Interviewer: How does a small helical binder fit a surface where aromatic rings lie beside polar groups and positive charges? It has to cover the rings without leaving buried polar atoms short of partners. That is the problem at this site on a CRISPR-associated protein from Fusobacterium, and the starting point is a 63-residue minibinder.

The target sequence is: MKKIILLFSHTLTEPQIKELKEEWNCNEIIYMPDELKSKWMGVTDDIDINQFKKFLLDNLQKGDYVLIQGEWGLTYNMINFAKKNNFIPLYAGTIRKVTEYKEGDKVIKNSVFSHTKFKKY

The starting binder is: MSERERRFKEAWRLFREALREIGLEPPEEALEEMEEIAAEIYADKDVEEIKNSMLYQYLQYGF

Predicted structure:
């Protein structure tokens, strides 16, 4: 059974957890501690990326997963780090649907994103 | 230009078009780094997957 670290702003839904178990042979989900999650979400120019690298090294083995979705530069660096260390970087695949409806005299366009499956970078 | 580059350029165009339609496209200079990174990390994906994944990341995660 494989592990997954979430470098990700949201908690996984039950369907996503079921997918990890059934399709990815993964039943251990490792969320970031609150302090680290705050840094992932509030990226500054002086962020120390080595904290995230250490978090991966301390918790994952070769062939384990890391879900990476955050600020573009940080995401890129962590994807490259994961690949170099034989971790498998993933993202949450989605499909976008646009709907239109009337609200009073206005036409409203609404975007809804539905999870399809996790995908490898 | 390779097929890989052609796919990405089409997806990038559709991504920007979608943002323009809802009035959320950032200035060109803000997009330059995003374009370079996206072209690399989605290199082997089809047009629809790139477009949808980028829209999701941009609109849902606040980047």
């Amino acid at each position: 059974m494989k592990k997954i670290i979430l470098l990700f702003s949201h908690t996984l839904t039950e369907p996503q957890i079921k997918e990890l178990k059934e399709e990815w042979n993964c039943n251990e989900i490792i969320y970031m501690p609150d302090e680290l999650k705050s840094k992932w979400m509030g990226v500054t120019d002086d962020i120390d990326i080595n904290q995230f690298k250490k978090f991966l090294l301390d918790n994952l083995q070769k062939g384990d997963y890391v879900l990476i979705q955050g600020e573009w530069g940080l995401t890129y660096n962590m994807i490259n780090f994961a690949k170099k260390n034989n971790f498998i970087p993933l993202y949450a695949g989605t499909i976008r649907k646009v709907t239109e409806y009337k609200e009073g005299d206005k036409v409203i366009k609404n975007s809804v994103f539905s999870h399809t499956k996790f995908k490898k970078y | 230009m390779s097929e890989r580059e052609r796919r990405f350029k089409e997806a990038w165009r559709l991504f920007r078009e979608a943002l323009r339609e809802i009035g959320l496209e950032p200035p060109e200079e803000a997009l330059e780094e995003m374009e370079e990174i996206a072209a690399e990390i989605y290199a082997d994906k089809d047009v629809e997957e790139i477009k949808n994944s980028m829209l999701y990341q941009y609109l849902q995660y606040g980047f």

Designer: Every structure and binding effect here is a computational prediction, with no experimental measurement behind it. In the starting model, the binder's second helix lies against target W72, Y76 and Y121, while its third runs past target Y91, T94 and F113. Each candidate is made from the running best and compared with it.

Interviewer: What does M34→N do in the binder's second helix?

Designer: M34 rests against target W72, and replacing it gives a predicted gain. Asparagine still touches that ring, and binder W12 and F15 now reach it too, although binder E40 loses its hydrogen bond to target Y76. The shorter side chain may give the first helix room to approach. N34 is carried forward.

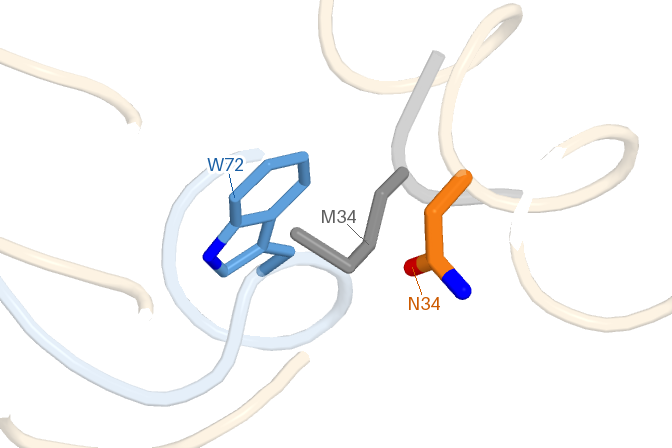
M34→N beside target W72, with the old side chain gray, the new one orange and the target blue. Each close-up shows one of several predicted models, with close polar atoms joined by dashes; a bond that most other predictions lack is treated as absent in the text.

Interviewer: How about K45→D with Y56→V?

Designer: K45, in the loop before the third helix, touches target Y91 and Y121 and hydrogen-bonds to the K120 backbone. Binder Y56, in the third helix, meets target F113. The pair brings a large predicted loss, with no reliable bound arrangement. Aspartate cannot donate lysine's hydrogen bond, and valine lacks tyrosine's reach, so either could be responsible.

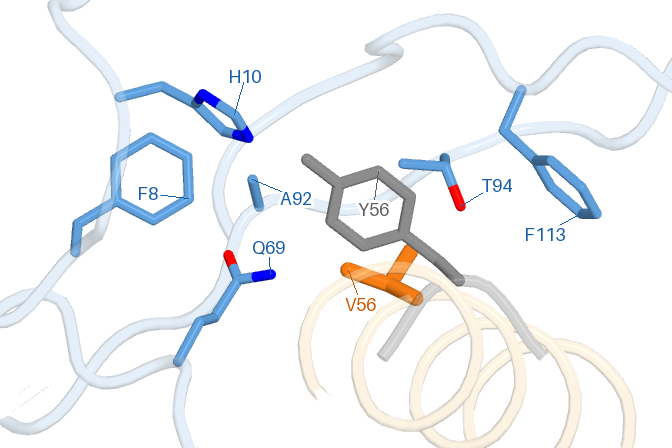
Y56→V among target F8, H10, Q69, A92, T94 and F113.

Interviewer: And Q60→A, near the end of the third helix?

Designer: Q60 hydrogen-bonds to target H10. Predicted binding is reduced with alanine, which makes no lasting contact with the target. A methyl group can neither reach as far nor form that bond, which probably explains the loss. Q60 stays.

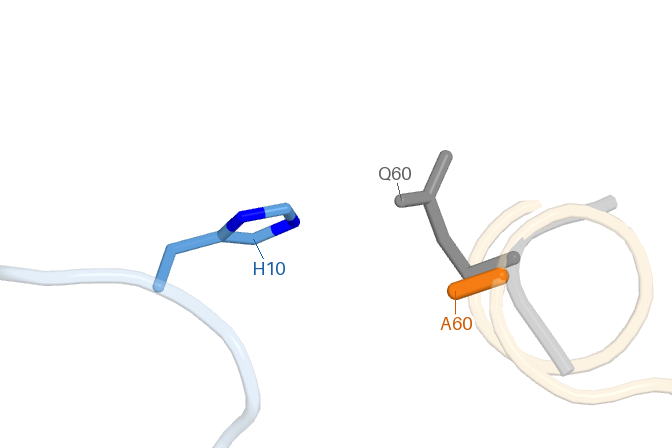
Q60→A next to target H10.

Interviewer: What happens when Y56→T comes with Q60→L?

Designer: These replace the side chains touching target F113 and H10, respectively. The candidate is computed to be unfavorable, and its placement on the target is uncertain. Leucine, like alanine, cannot supply glutamine's hydrogen bond, but its effect is mixed with that of the threonine.

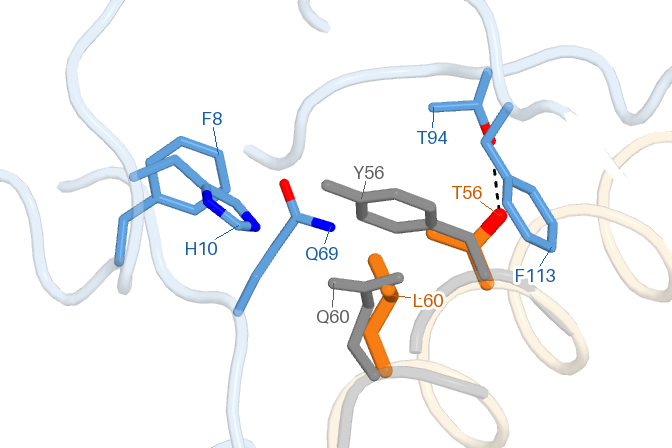
Y56→T and Q60→L with target F8, H10, Q69, T94 and F113.

Interviewer: What about Y56→L alone?

Designer: This removes the ring lying against target F113, and it is predicted to weaken binding greatly. No dependable complex emerges. With only one mutation involved, it appears that a hydrophobic side chain is not enough to stand in for this tyrosine.

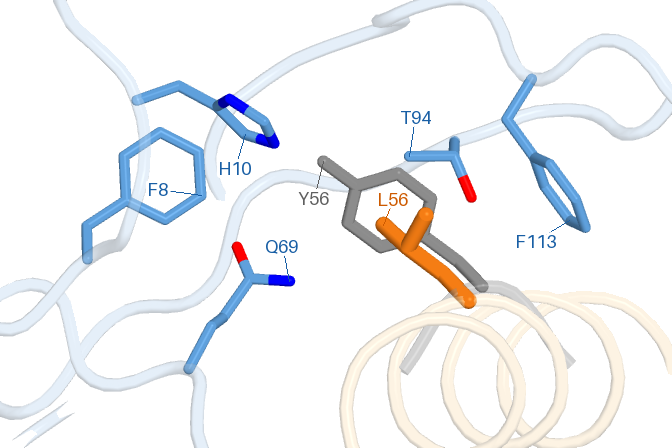
Y56→L near target F8, H10, Q69, T94 and F113.

Interviewer: How does I37→V with E49→K fare?

Designer: I37, in the second helix, contacts target W72 and Y76. Binder E49, in the third, hydrogen-bonds to target Y91 and forms a salt bridge with K119. The combination is predicted to be very damaging, leaving the binder without a clear position. Lysine would put like charges together, and valine would trim the packing against the rings. Both are plausible causes.

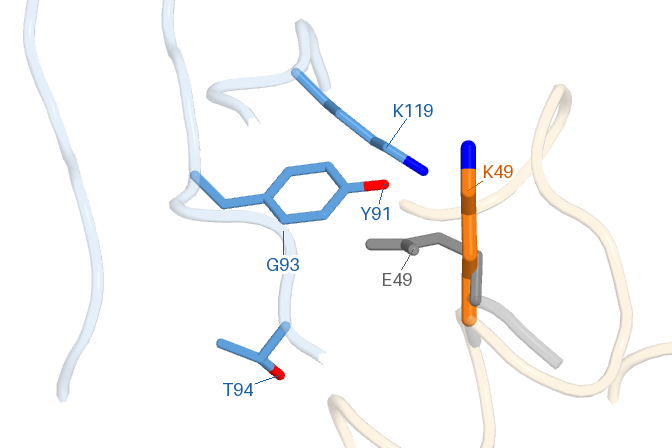
E49→K laid onto the earlier design's pose, with target Y91, G93, T94 and K119.

Interviewer: And A38→W together with Y56→V?

Designer: A38 sits in the second helix against target W72, while binder Y56 touches target F113. Predicted binding is sharply reduced, and there are no trustworthy contacts to inspect. Tryptophan might crowd the target's ring, but valine at 56 was also part of an earlier large loss, so this says little about position 38.

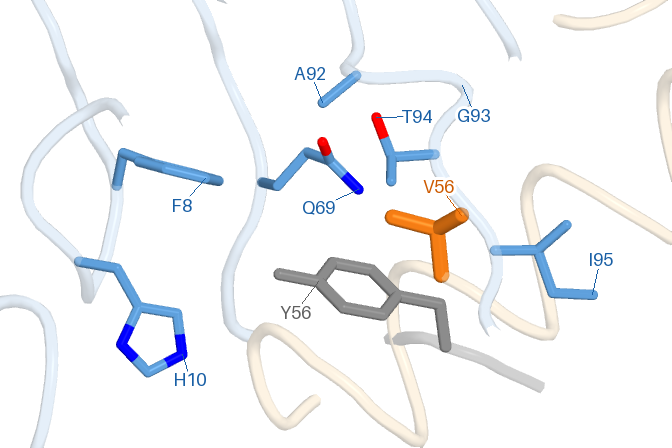
Y56→V amid target F8, H10, Q69 and A92 through I95.

Interviewer: What does Y56→T do by itself?

Designer: Again the tyrosine meeting target F113 is replaced. The result is a large predicted loss, with no settled binding geometry. In this background, threonine apparently cannot make up for the support that tyrosine gives. The running best still carries only M34→N.

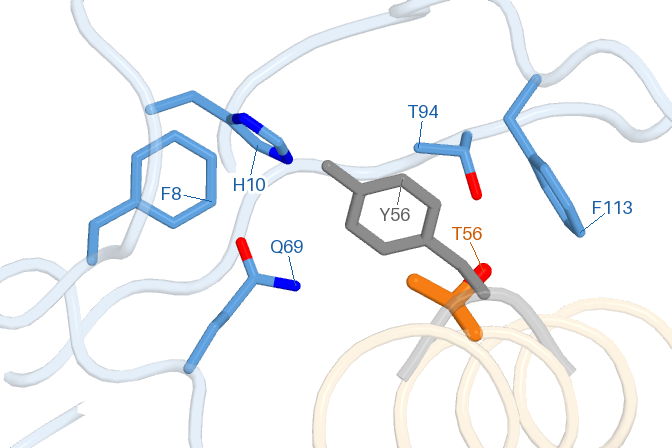
Y56→T laid onto the earlier design's pose, with target F8, H10, Q69, T94 and F113.

Interviewer: How about A18→E with L55→Y?

Designer: A18, in the first helix, only grazes target R96, and binder L55, in the third, lies against target R96 and F113. Together the mutations are predicted to strengthen binding. E18 forms a salt bridge with R96, while Y55 keeps leucine's contacts and adds a hydrogen bond to the same arginine. Giving that charged group polar partners likely helps, though the credit cannot be divided. Both are carried forward.

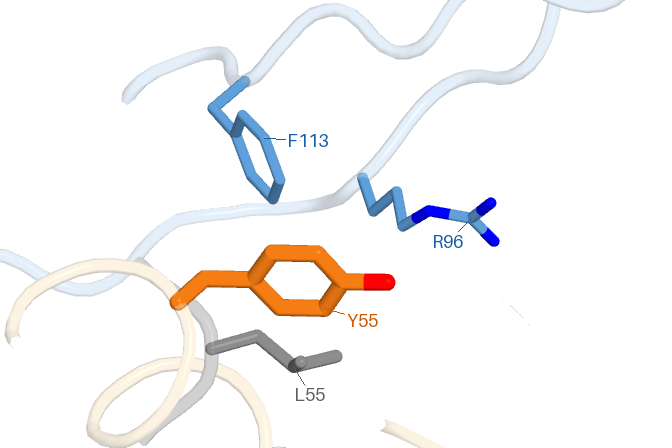
L55→Y beside target R96 and F113.

Interviewer: What does Y56→T do on this running best?

Designer: Here Y56 is modelled against target F8 and Q69, with hydrogen bonds to S9 and the Q69 backbone. This time the mutation is predicted to be advantageous. Threonine still touches F8 and Q69, and it hydrogen-bonds to the backbone of target A92 and T94 and to the T94 side chain.

A short side chain with a hydroxyl suits a closely approaching strand. Since only E18 and Y55 distinguish this candidate from the earlier threonine single mutant, they may seat the helix where those bonds can form. T56 is kept.

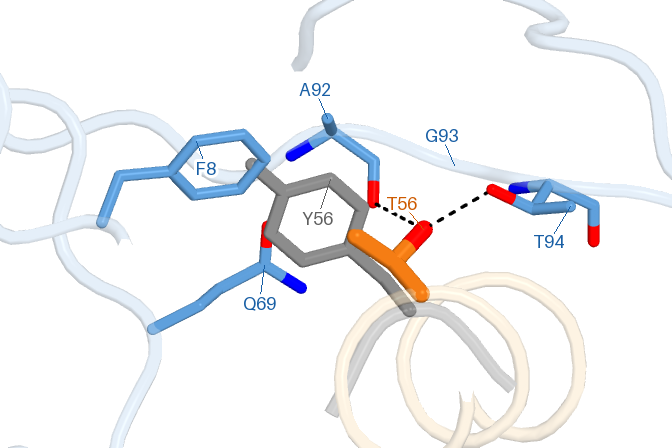
Y56→T with the old binder laid onto the new pose, showing target F8, Q69, A92, G93 and T94.

Interviewer: What comes of A38→F with Q57→Y?

Designer: A38 touches target W72, and binder Q57, in the third helix, hydrogen-bonds to that tryptophan and to the target's G70 backbone. This pair is computed to be strongly unfavorable, with no convincing docked structure. Adding rings at both positions may overcrowd W72, or losing glutamine's amide may be the main cost.

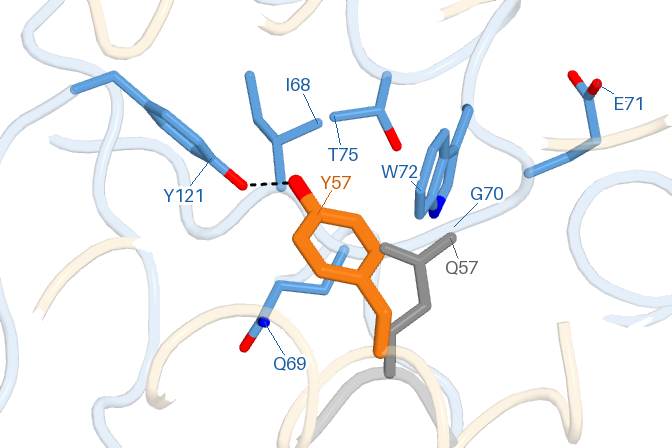
Q57→Y with target I68 through W72, T75 and Y121.

Interviewer: And S53→H, in the third helix?

Designer: S53 hydrogen-bonds to target Q69 through both its side chain and its backbone, and it touches Y91. Histidine produces a large predicted loss, and the binder cannot be placed reliably. Perhaps the ring does not fit where serine does, given how this version of the binder sits.

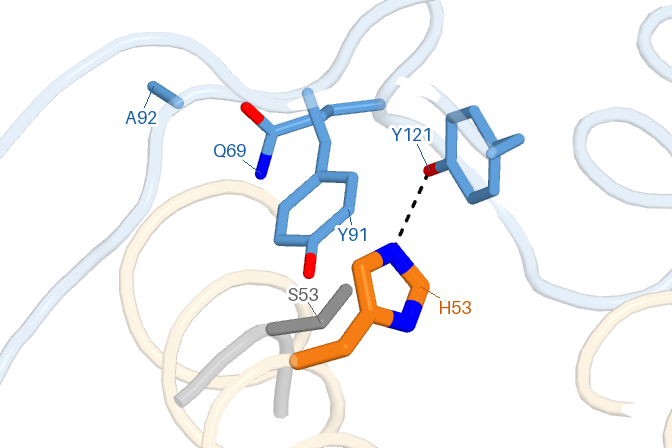
S53→H among target Q69, Y91, A92 and Y121.

Interviewer: What about K45→R with S53→N?

Designer: K45 bonds to the target's K120 backbone and leans on Y121, while binder S53 engages target Q69 and Y91. Predicted binding is greatly reduced, without a well-defined complex. Arginine keeps the charge and asparagine stays polar, but each changes the reach and direction of its hydrogen bonds, which may matter at either position.

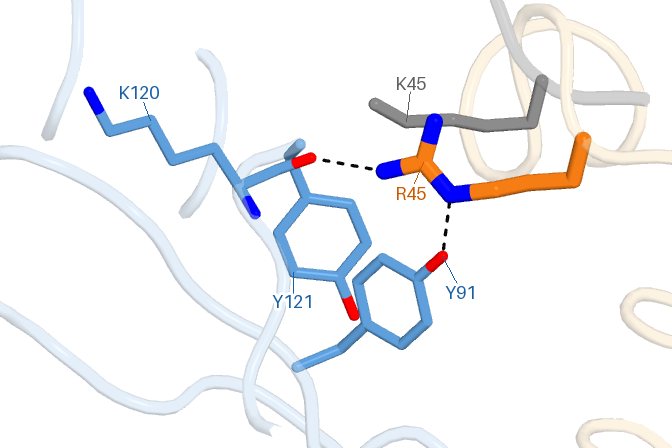
K45→R near target Y91, K120 and Y121.

Interviewer: How does A38→L with L59→F turn out?

Designer: A38 contacts target W72, and binder L59, in the third helix, contacts target F113. Enlarging both is predicted to be severely damaging, and the bound geometry is unresolved. A branched leucine or a rigid phenyl ring might fit poorly despite being hydrophobic, but the pair does not show which.

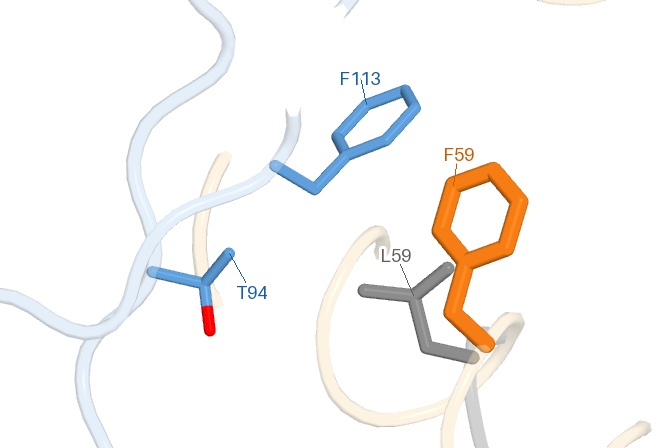
L59→F beside target T94 and F113.

Interviewer: And K45→R with Y55→L?

Designer: K45 holds the target's K120 backbone, and binder Y55 lies across target T94, R96 and F113. A large predicted loss follows, with no credible pose. Restoring leucine could remove support for the neighboring T56. However, both candidates containing R45 fare badly, so the arginine is also a suspect.

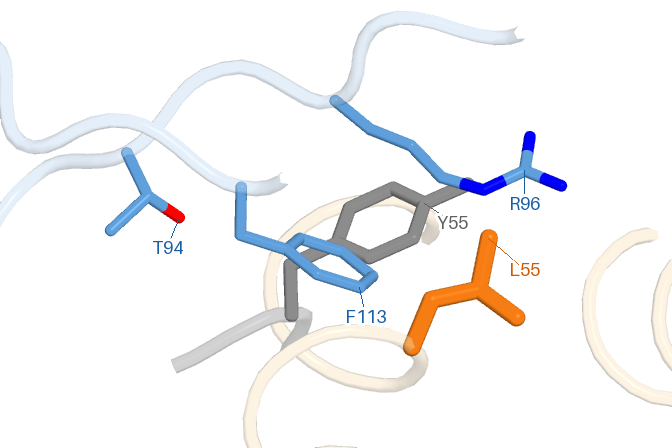
Y55→L with target T94, R96 and F113.

Interviewer: What happens with A38→M and N52→E?

Designer: A38 touches target W72. Binder N52, in the third helix, lies along target G93 and T94, with a backbone-to-backbone hydrogen bond to T94. Predicted binding is improved. M38 retains the W72 contact, and E52 preserves asparagine's interactions while reaching target I95 and hydrogen-bonding to T116.

Glutamate's extra length may extend the hold on the strands, and flexible methionine may adapt to the ring. Neither is tested alone, and both join the running best.

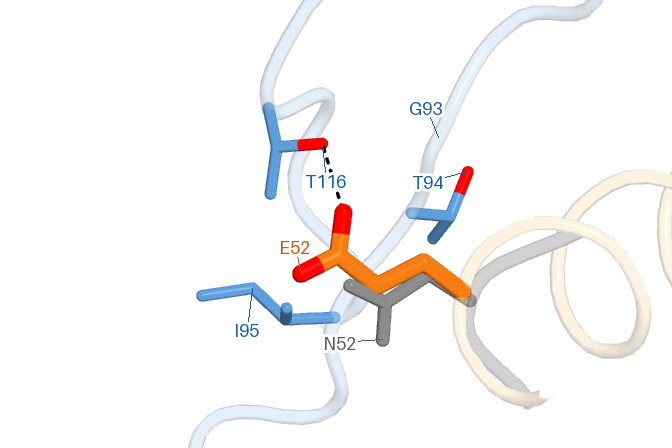
N52→E alongside target G93, T94, I95 and T116.

Interviewer: What does S53→H do in this setting?

Designer: Serine still bonds to target Q69 and touches Y91. Now the mutation is computed to be favorable. Histidine hydrogen-bonds to target Q69 and Y121 and nestles among W72, Y91 and Y121, surroundings that suit a ring with polar nitrogens. M38 and E52 are the only differences from the earlier histidine candidate, so one or both presumably let it fit, though the contacts do not show how. H53 is kept.

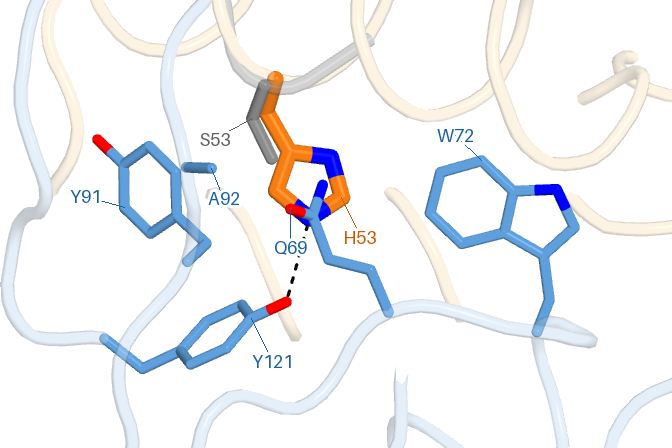
S53→H among target Q69, W72, Y91, A92 and Y121.

Interviewer: And E49→D?

Designer: E49 lies against target K119 and forms a salt bridge with it. Predicted binding is essentially unchanged. Aspartate keeps the bridge but loses the packing, and binder E52 also pairs with K119. Preserving the negative charge may be enough here. The running best retains E49.

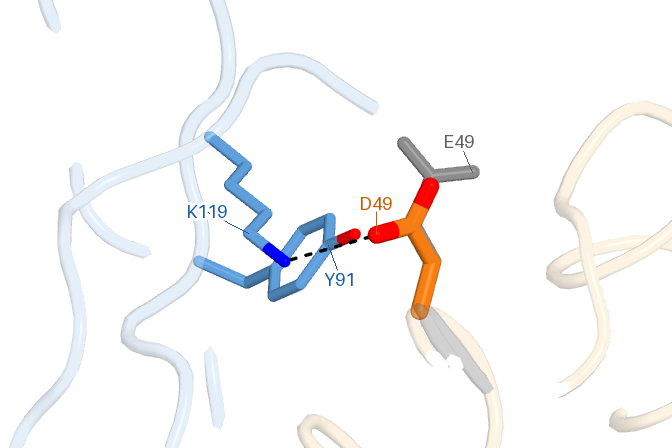
E49→D next to target Y91 and K119.

Interviewer: Which design is best overall?

Designer: The one carrying A18→E, M34→N, A38→M, N52→E, S53→H, L55→Y and Y56→T. It shows a large predicted gain over the start, with a confidently modelled interface.

Its sequence is: MSERERRFKEAWRLFREELREIGLEPPEEALEENEEIMAEIYADKDVEEIKEHMYTQYLQYGF

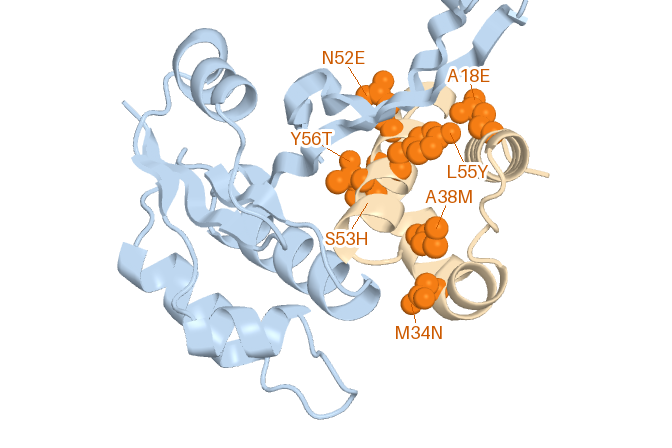
The whole final complex, with the target pale blue, the binder pale orange and side chains that differ from the start as orange spheres.

Interviewer: So what does this target want from a binder?

Designer: The predictions favor a mostly hydrophobic second helix over the target's aromatic patch. Binder I37, M38, I41 and Y42 cover target W72, with the smaller, polar N34 alongside, and the isoleucines also reach target Y76.

On the third helix, they favor side chains that combine packing with hydrogen bonds: binder E52 to target T116, H53 to target Q69 and Y121, T56 to the target strand at A92 and T94, Q57 to target Q69 and G70, and Q60 beside target S9 and H10. Binder Y55 and L59 cover target F113. Acidic residues face the target's positive charges, with binder E18 and E21 near R96 and either acid at 49 opposite K119, while binder K45 bonds to the target backbone.

They argue against alanine at 60 and leucine at 56. Reversing the charge at 49, replacing K45 or Q57, and putting an aromatic ring at 38 also look risky, although that evidence comes only from paired mutations. They also warn against transplanting T56 or H53 without the surrounding residues, because each is predicted to be very damaging in one background and advantageous once other mutations are in place.